Side-chain changes in a nanobody against a bacterial DUF433 protein

The starting design was a nanobody (VHH) of 126 residues, modelled against a bacterial protein containing the DUF433 domain. All structures and outcomes here were computed, not measured.

Target sequence: MQFEDYFYFFEDEIRLKGHRIWIDDVVNYYHQGYSPEQIASEFPGLKLEVLYATIAYYLHNQAQIDAYITQLKAWRERQYQTARTNSMMHRLRERVQRSP

Starting binder sequence: QVQLVESGGGLVQAGGSLRLSCAVSGRTSSLRTMGWFRQAPGKEREFVAGILVKDGKTYVADSAKGRFTISRDNAKNSVYLQMDSLKPEDTALYYCAASNLQLSRMIYNPALYAYWGQGTQVTVSS

This is the structural model for those sequences.
Amino acid sequence: MQFEDYFYFFEDEIRLKGHRIWIDDVVNYYHQGYSPEQIASEFPGLKLEVLYATIAYYLHNQAQIDAYITQLKAWRERQYQTARTNSMMHRLRERVQRSP
Amino acid sequence: QVQLVESGGGLVQAGGSLRLSCAVSGRTSSLRTMGWFRQAPGKEREFVAGILVKDGKTYVADSAKGRFTISRDNAKNSVYLQMDSLKPEDTALYYCAASNLQLSRMIYNPALYAYWGQGTQVTVSS
């Protein structure tokens, strides 16, 4: 049994197997100082074994997972800014074309 | 606990070909993405090609598309970069890299690769 057996790895994501919860969701609470029991209360139905395995995996690979979360957040932010800019450019083009 | 050792670099004339090899050893069962990166003097390290262990899907940077092919030999735990139609701008130190993640949209990002070789020099003369 390896820690990786508790996760589904797909398309730049690390999801807790059997749950709609991702490793960055758990780690973000951990960084806020939540105890494992407090984290469990935020995710109804999360098996405690899976939660402790996730925390253990994170602590074992802490530098790697922290870098991953940082890059994931940066990538998400770039996608958000691109979408916002494209929406602004669309609205600007619409206003120019409608000028009397 | 994963070791990557590149070989096959050298000096070649423009238009020529080289095949780089990466021997992968250690605890390889957790690896999900393998890749090749390169770094020219004074430039940032850049993605060249990547391959997913699970299904063999490949990704190639635009600058190398149609000229470079990445492949993997499961039996030998080896990753290869076939480089054809080489250009002087391909001159760089080429690195093999590996990740525990199944990468896709972020496969180009060197920060997501936990294991790196020491690199093999490719020099393309005009």

Residues are numbered sequentially along each chain, not by an antibody scheme. The binder sat on the target mainly through its CDR3 loop. Binder Q102, S104, R105 and M106 hydrogen-bonded to the target's loop residue D12, with which R105 also formed a salt bridge. Binder L101, M106, A111 and L112 lay against a surface made of the target's strand residue I14 and helical residues Y68, Q71, L72 and W75, while binder N100 and N109 hydrogen-bonded to target Q64 and Q71, respectively. From CDR1, R32 rested on target F9. Each mutant was made from, and compared with, the best design so far.

1. The first change was A111→H in CDR3, where the alanine had rested on target Q71. The binder's predicted hold on the target was weaker, and the change was dropped. The histidine left Q71 and only grazed target A67, suggesting that the larger ring fitted poorly against this helix in the starting design.

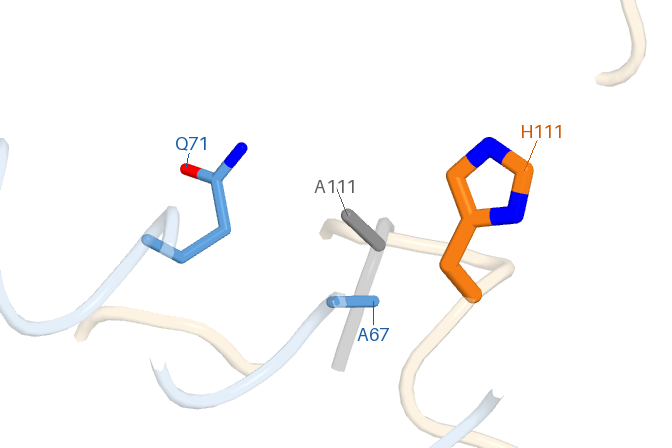
A111→H near target A67 and Q71, with the old side chain in gray, the new one in orange and target residues in blue. Here and below, any dashes link polar atoms that lie close in one sampled model; only those that persist from model to model count as bonds in the text.

2. This mutant combined L103→V, R105→L, Y108→M and L112→F in CDR3. R105 had bonded to target E11 and D12 and lain against W75, and L112 had covered Y68 and Q71. L103 had only brushed target D12, and Y108 target W75 and R78. The comparison predicted far worse binding, and the set was discarded. No reliable binding arrangement emerged. Removing a positive charge beside an acidic loop may have contributed, but the four effects could not be separated.

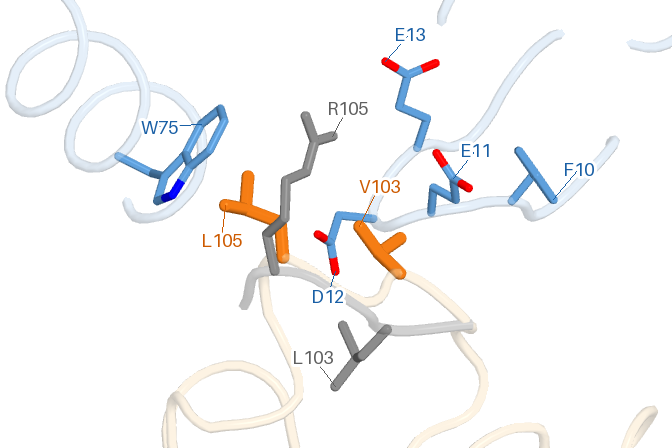
R105→L and L103→V, with the mutant laid onto the earlier design's pose, near target F10, E11, D12, E13 and W75.

3. R27→I replaced a CDR1 arginine that had lightly touched target Q2 and E4. The computed verdict was an impaired binder, so arginine stayed. Isoleucine made no lasting contact, and CDR3 shifted: among other rearrangements, binder L101 left target I14 and Q102 lost its backbone bond to D12. A long, positive side chain near E4 may have helped position the binder.

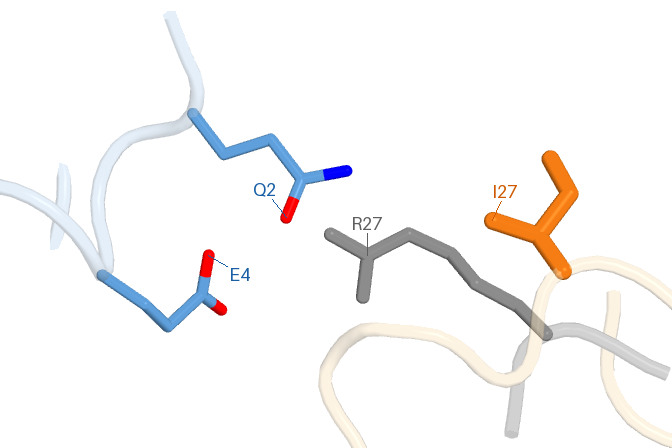
R27→I beside target Q2 and E4.

4. K54→S and D55→S in CDR2 came with Q102→L and M106→R in CDR3. Neither CDR2 residue had a stable contact. Q102 had touched target F9, M106 had nestled among D12, Y68, L72 and W75, and both had backbone bonds to D12. In the model, the mutant appeared far worse at binding and was rejected. It could not be placed on the target with confidence. Putting arginine into a largely hydrophobic site was a plausible cause, though not an isolated one.

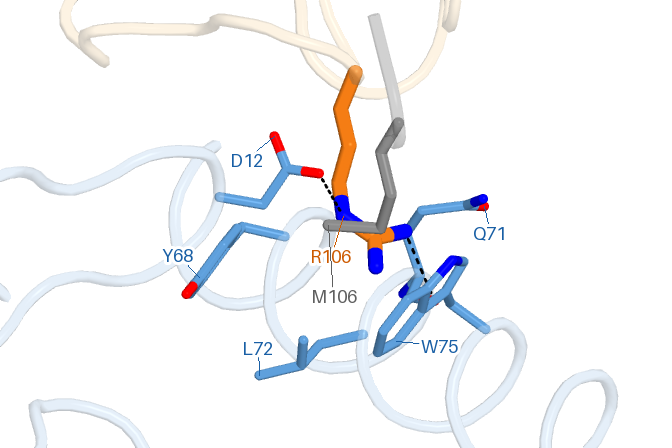
M106→R among target D12, Y68, Q71, L72 and W75.

5. R32→K exchanged one positive residue for another in CDR1, where arginine had lain on target F9. The mutant behaved in prediction as a compromised binder and was set aside. Lysine still reached F9, although binder A111 lost target Q71 and M106 gained it. Arginine's flat guanidinium group may have suited the aromatic ring better than lysine's tip.

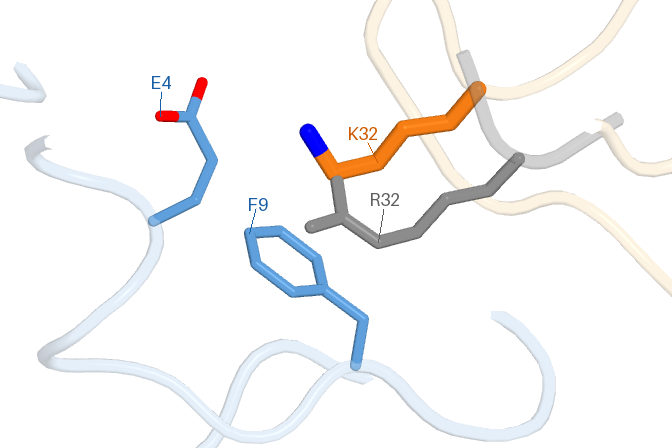
R32→K beside target E4 and F9.

6. R27→A shortened the arginine at the edge of target Q2 and E4. The expected affinity trailed that of the best design so far, and R27 was kept. Alanine had no persistent contact. Despite some new contacts along the target's helices, binder R32 left F9, and the same L101 and Q102 contacts vanished as with isoleucine, again suggesting a positioning role for the arginine.

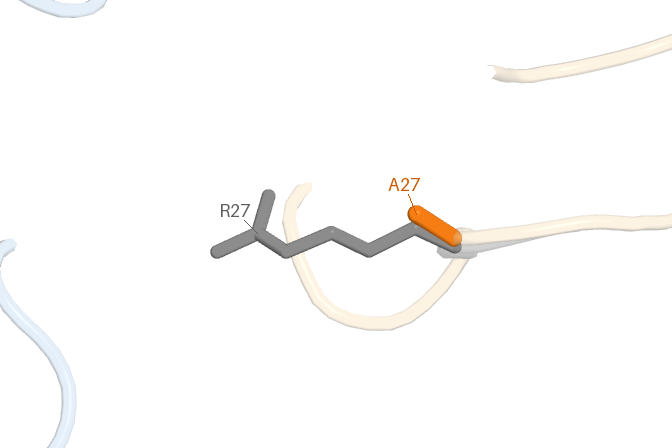
R27→A, with the old binder laid onto the new pose and no target residue close enough to be drawn.

7. L101→F altered the CDR3 leucine lying against target I14 and Y68. The predicted grip was stronger, and this became the best design so far. Phenylalanine kept both contacts and added target Q64 and I65, while binder M106 gained Q71. The broader ring probably filled the hydrophobic space between strand and helix more completely.

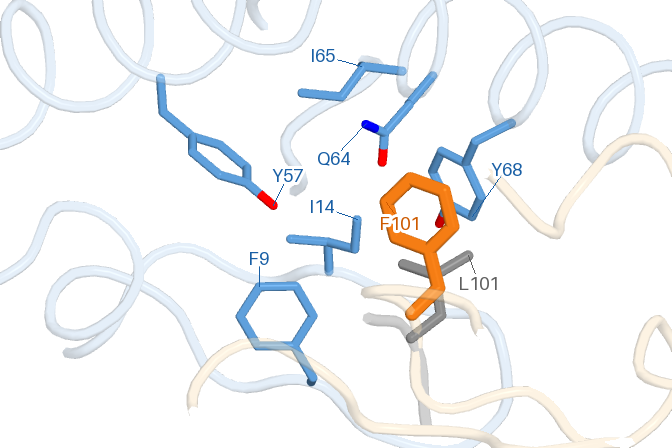
L101→F among target F9, I14, Y57, Q64, I65 and Y68.

8. Q102→D replaced the glutamine that touched target F9 and paired backbone to backbone with D12. Computed binding was about equivalent, so the change was not adopted. Aspartate kept those contacts, reached target F10 and added hydrogen bonds to the backbone of E11. The cost of bringing a negative charge to an acidic loop may have offset the new bonds.

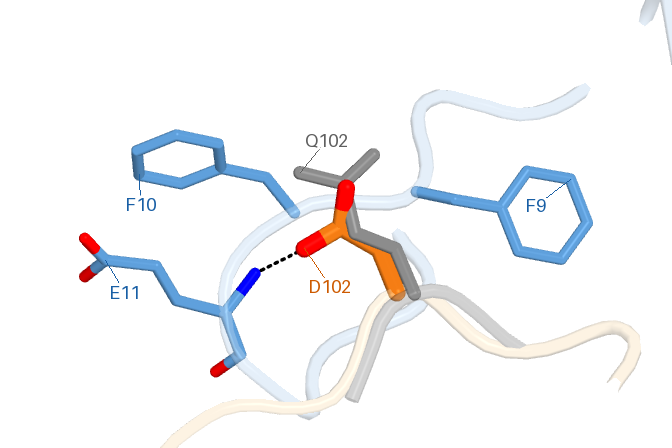
Q102→D beside target F9, F10 and E11.

9. R105→I removed an arginine that, in the current design, lay against target W75 and bonded through its backbone to D12. The predicted verdict was a severely impaired binder, and arginine remained. Isoleucine preserved both contacts, and only binder Q102's contact with F9 disappeared, which hardly explained so large a loss. The acidic target loop may have favored a nearby positive charge even without a direct salt bridge.

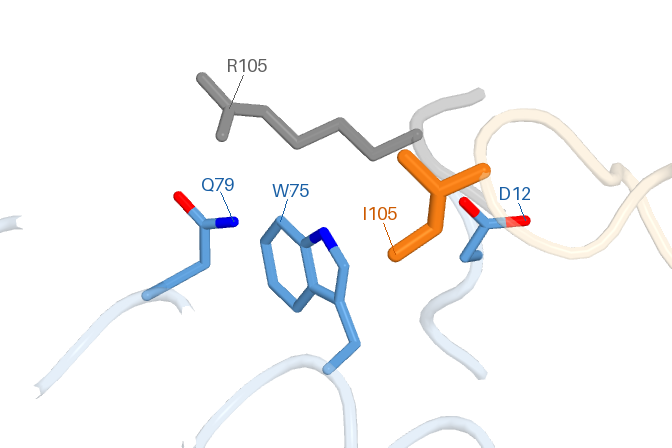
R105→I near target D12, W75 and Q79.

10. This mutant carried D55→S, F101→L, Q102→V and M106→R. D55 had no regular partner, F101 had touched target I14, Q64, I65 and Y68, Q102 had met F9 and D12, and M106 had contacted D12, Y68, Q71, L72 and W75. The model suggested much poorer binding, and none of the changes was kept. No dependable complex emerged. As in mutant 4, arginine at 106 was a suspect, but both mutants also had D55→S and a hydrophobic residue at 102.

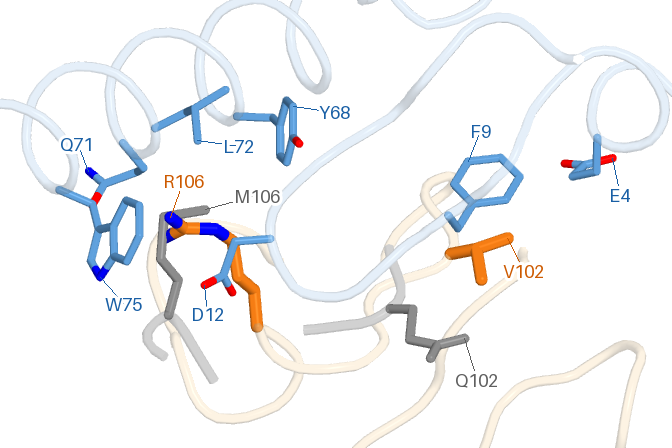
M106→R and Q102→V with target E4, F9, D12, Y68, Q71, L72 and W75.

11. R32→G removed the side chain resting on target F9. The mutant was predicted to behave as a weaker binder and was dropped. Glycine made no stable contact. Binder R27 and S30 settled onto target Q2 and E4, but N100, S104 and A111 each lost a contact. Taken with the lysine result, this pointed to a preference for arginine itself.

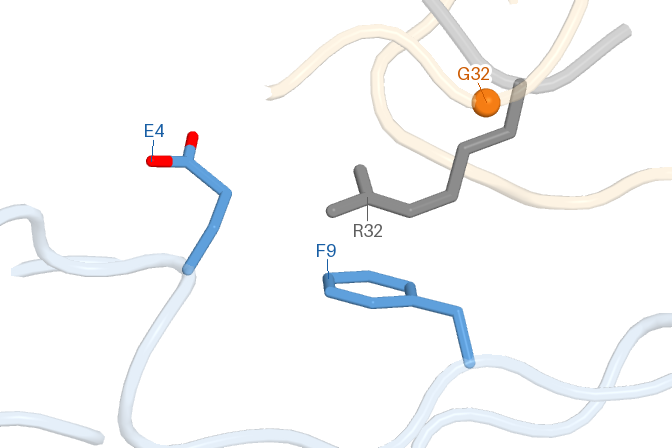
R32→G beside target E4 and F9.

12. L112→I changed the branching of the CDR3 leucine on target Y68 and Q71. Its computed affinity roughly equalled that of the best design so far, which stayed in place. Isoleucine touched target A67 and Y68, binder F101 traded Y68 for F9, and Q102 gained a backbone bond as N100 lost its bond to Q64. Gains and losses apparently balanced.

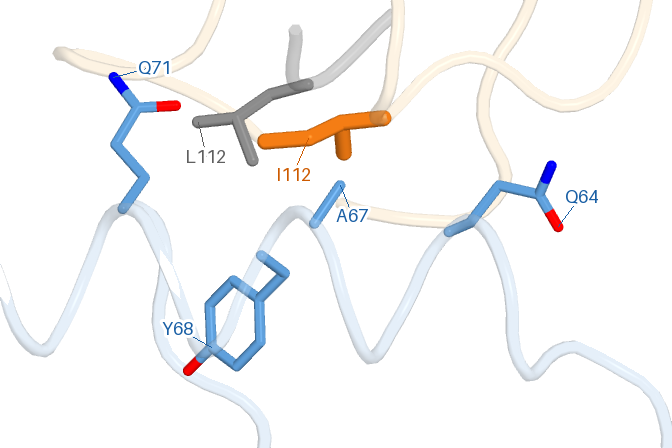
L112→I near target Q64, A67, Y68 and Q71.

13. A111→H was made again, now alongside F101, with the alanine still on target Q71. The predicted hold was essentially unchanged, and alanine was retained. This time histidine kept the Q71 contact. The contrast with mutant 1 suggested that the fit of a side chain depended on the rest of the loop.

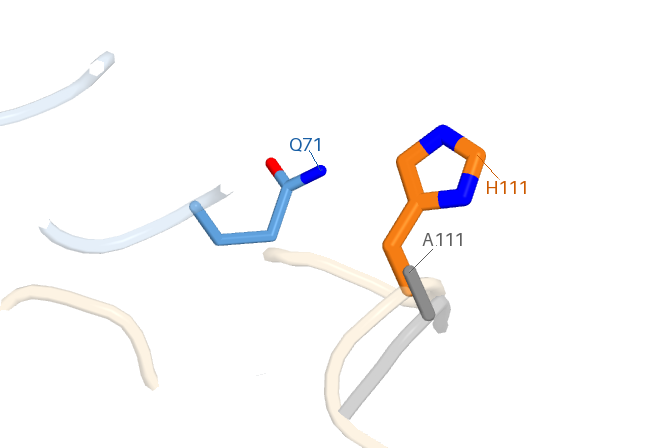
A111→H beside target Q71.

14. S29→R put a long, positive side chain at a CDR1 position that had no consistent target contact. The comparison predicted similar binding, so serine stayed. Arginine merely brushed target Q2, probably remaining too exposed to matter.

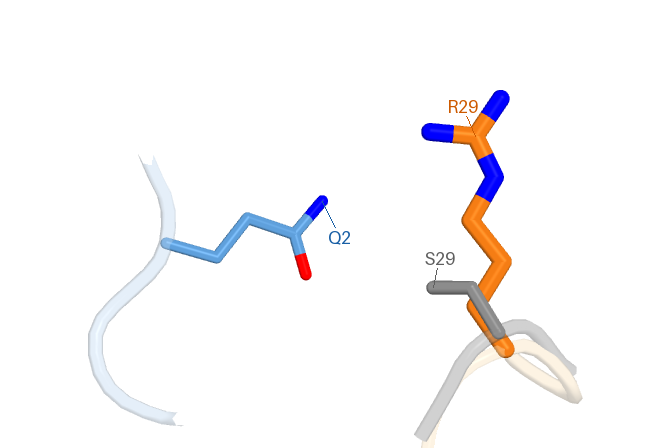
S29→R near target Q2.

15. L103→I replaced a CDR3 leucine that only grazed target D12. The computed verdict was a badly impaired binder, and the change was rejected. Isoleucine grazed D12 too, but its neighbors Q102 and S104 lost their contacts with target F9 and E11. Branching next to the backbone may have distorted this stretch of CDR3, which would also fit the valine in mutant 2.

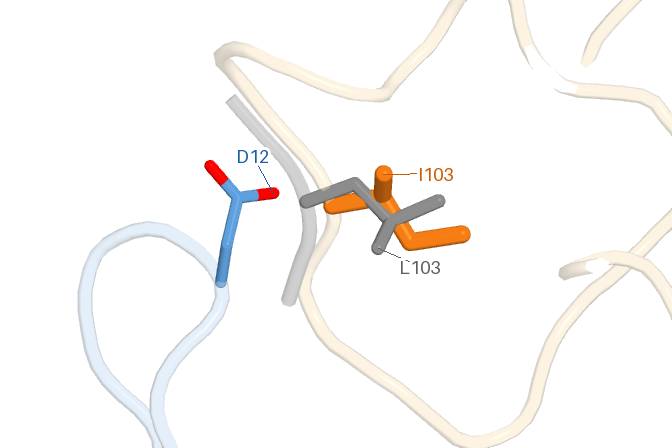
L103→I beside target D12.

16. L112→V shortened the leucine covering target Y68 and Q71. The model left the mutant worse at binding, so leucine remained. Valine touched target A67 and Y68, and the binder lost the same contacts elsewhere as with isoleucine. The smaller side chain may have buried too little surface to compensate, and Q102 gained no extra backbone bond.

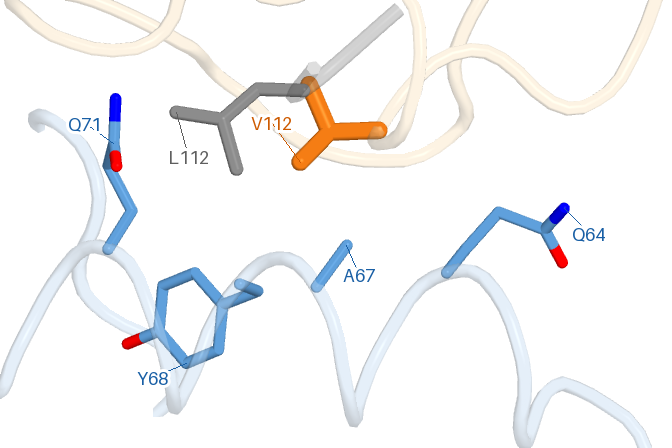
L112→V near target Q64, A67, Y68 and Q71.

17. M106→F replaced the methionine surrounded by target D12, Y68, Q71, L72 and W75. The mutant behaved computationally as an improved binder and became the best design so far. Phenylalanine kept all these partners and the backbone bond to D12. Binder R27 gained a salt bridge to E4 and Y108 a hydrogen bond to Q71, while N100, F101 and S104 each gave up a contact. A rigid ring probably fitted between the target's aromatic residues better than flexible methionine.

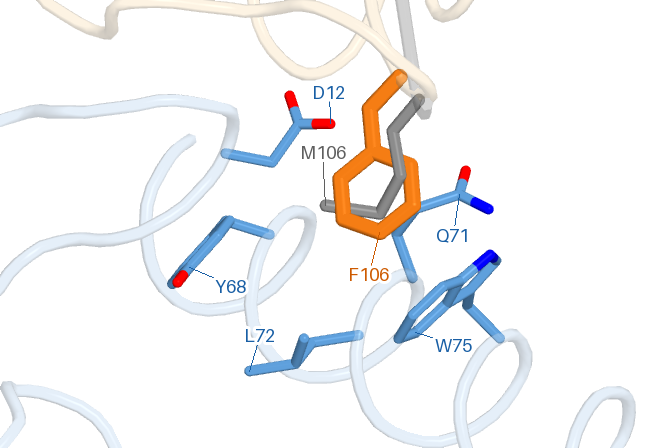
M106→F among target D12, Y68, Q71, L72 and W75.

18. S29→D, L52→G, Q102→D and R105→K were made together. S29 and L52, the latter in CDR2, had no lasting contacts. Q102 had met target F9, F10 and D12, and R105 had bonded to E11, formed a salt bridge with D12 and touched W75. The predicted affinity exceeded that of the best design so far, and all four were carried forward. D102 added bonds to the E11 backbone, K105 kept the salt bridge and W75, D29 brushed Q2, and G52 stayed clear. Binder N100 bonded to E4 as R27 lost its salt bridge there. Better pairing with the target loop may have helped, but Q102→D alone had been neutral earlier, and no single change could be credited.

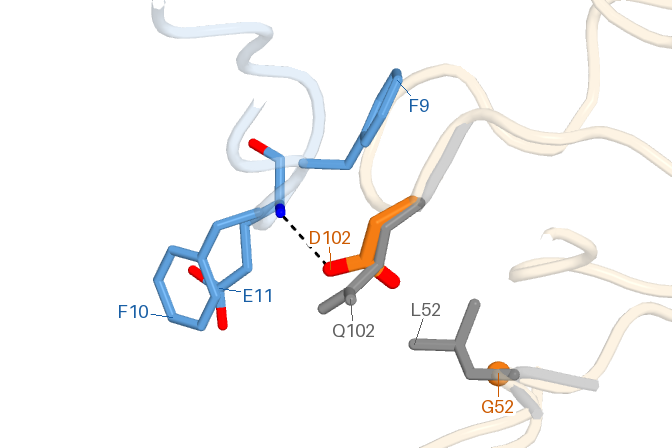
Q102→D and L52→G, with target F9, F10 and E11.

19. Y113→M replaced a CDR3 tyrosine that made only slight contact with target Q64. The predicted hold was far weaker, and tyrosine was kept. Methionine also skimmed Q64, and binder L112 gained a backbone bond to it, but S30 and N100 lost target E4 and R32 lost F9. The tyrosine may have supported the binder's own loops.

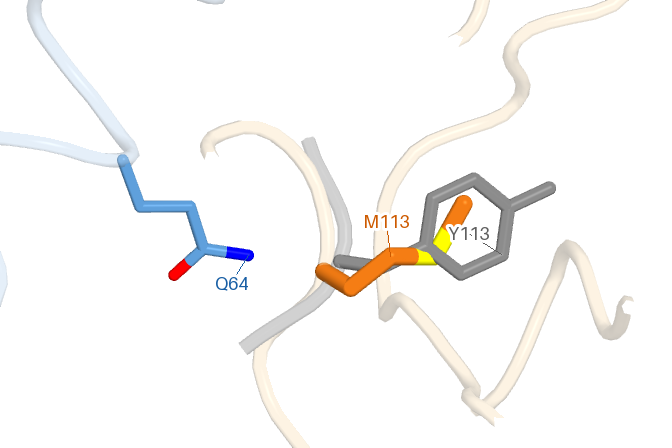
Y113→M beside target Q64.

The best design overall was mutant 18, carrying S29→D, L52→G, L101→F, Q102→D, R105→K and M106→F. It was predicted to bind far better than the starting design, with a confidently modelled interface.

Final binder sequence: QVQLVESGGGLVQAGGSLRLSCAVSGRTDSLRTMGWFRQAPGKEREFVAGIGVKDGKTYVADSAKGRFTISRDNAKNSVYLQMDSLKPEDTALYYCAASNFDLSKFIYNPALYAYWGQGTQVTVSS

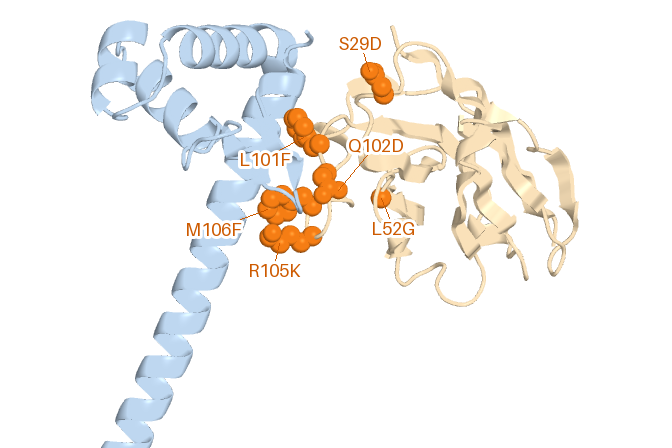
The whole final complex, with the target in pale blue, the binder in pale orange and the side chains that differ from the start as orange spheres.

For this target, the predictions favored two aromatic anchors in CDR3: binder F101 against target F9, I14, Q64 and I65, and binder F106 against Y68, Q71, L72 and W75. Between them, binder residues 102 to 106 held the target's E11–D12 loop, largely through backbone hydrogen bonds. That stretch did best with glutamine or aspartate at 102, leucine at 103 and a positive side chain at 105, while S104 bonded to D12 throughout the start and final models. At the edges, the predictions favored arginine at binder 27 and 32, near target Q2 and F9, and leucine or isoleucine at 112 against Y68. Polar residues at binder 108 and 109 bonded to Q71.

The predictions argued against a hydrophobic residue at binder 105, isoleucine at 103, valine at 112 and methionine at 113. Arginine at 106 looked unfavorable too, though it was only tested with other changes. Finally, they favored caution with binder residues such as R27, L103 and Y113, which hardly touched the target yet appeared to keep the contacting residues in place.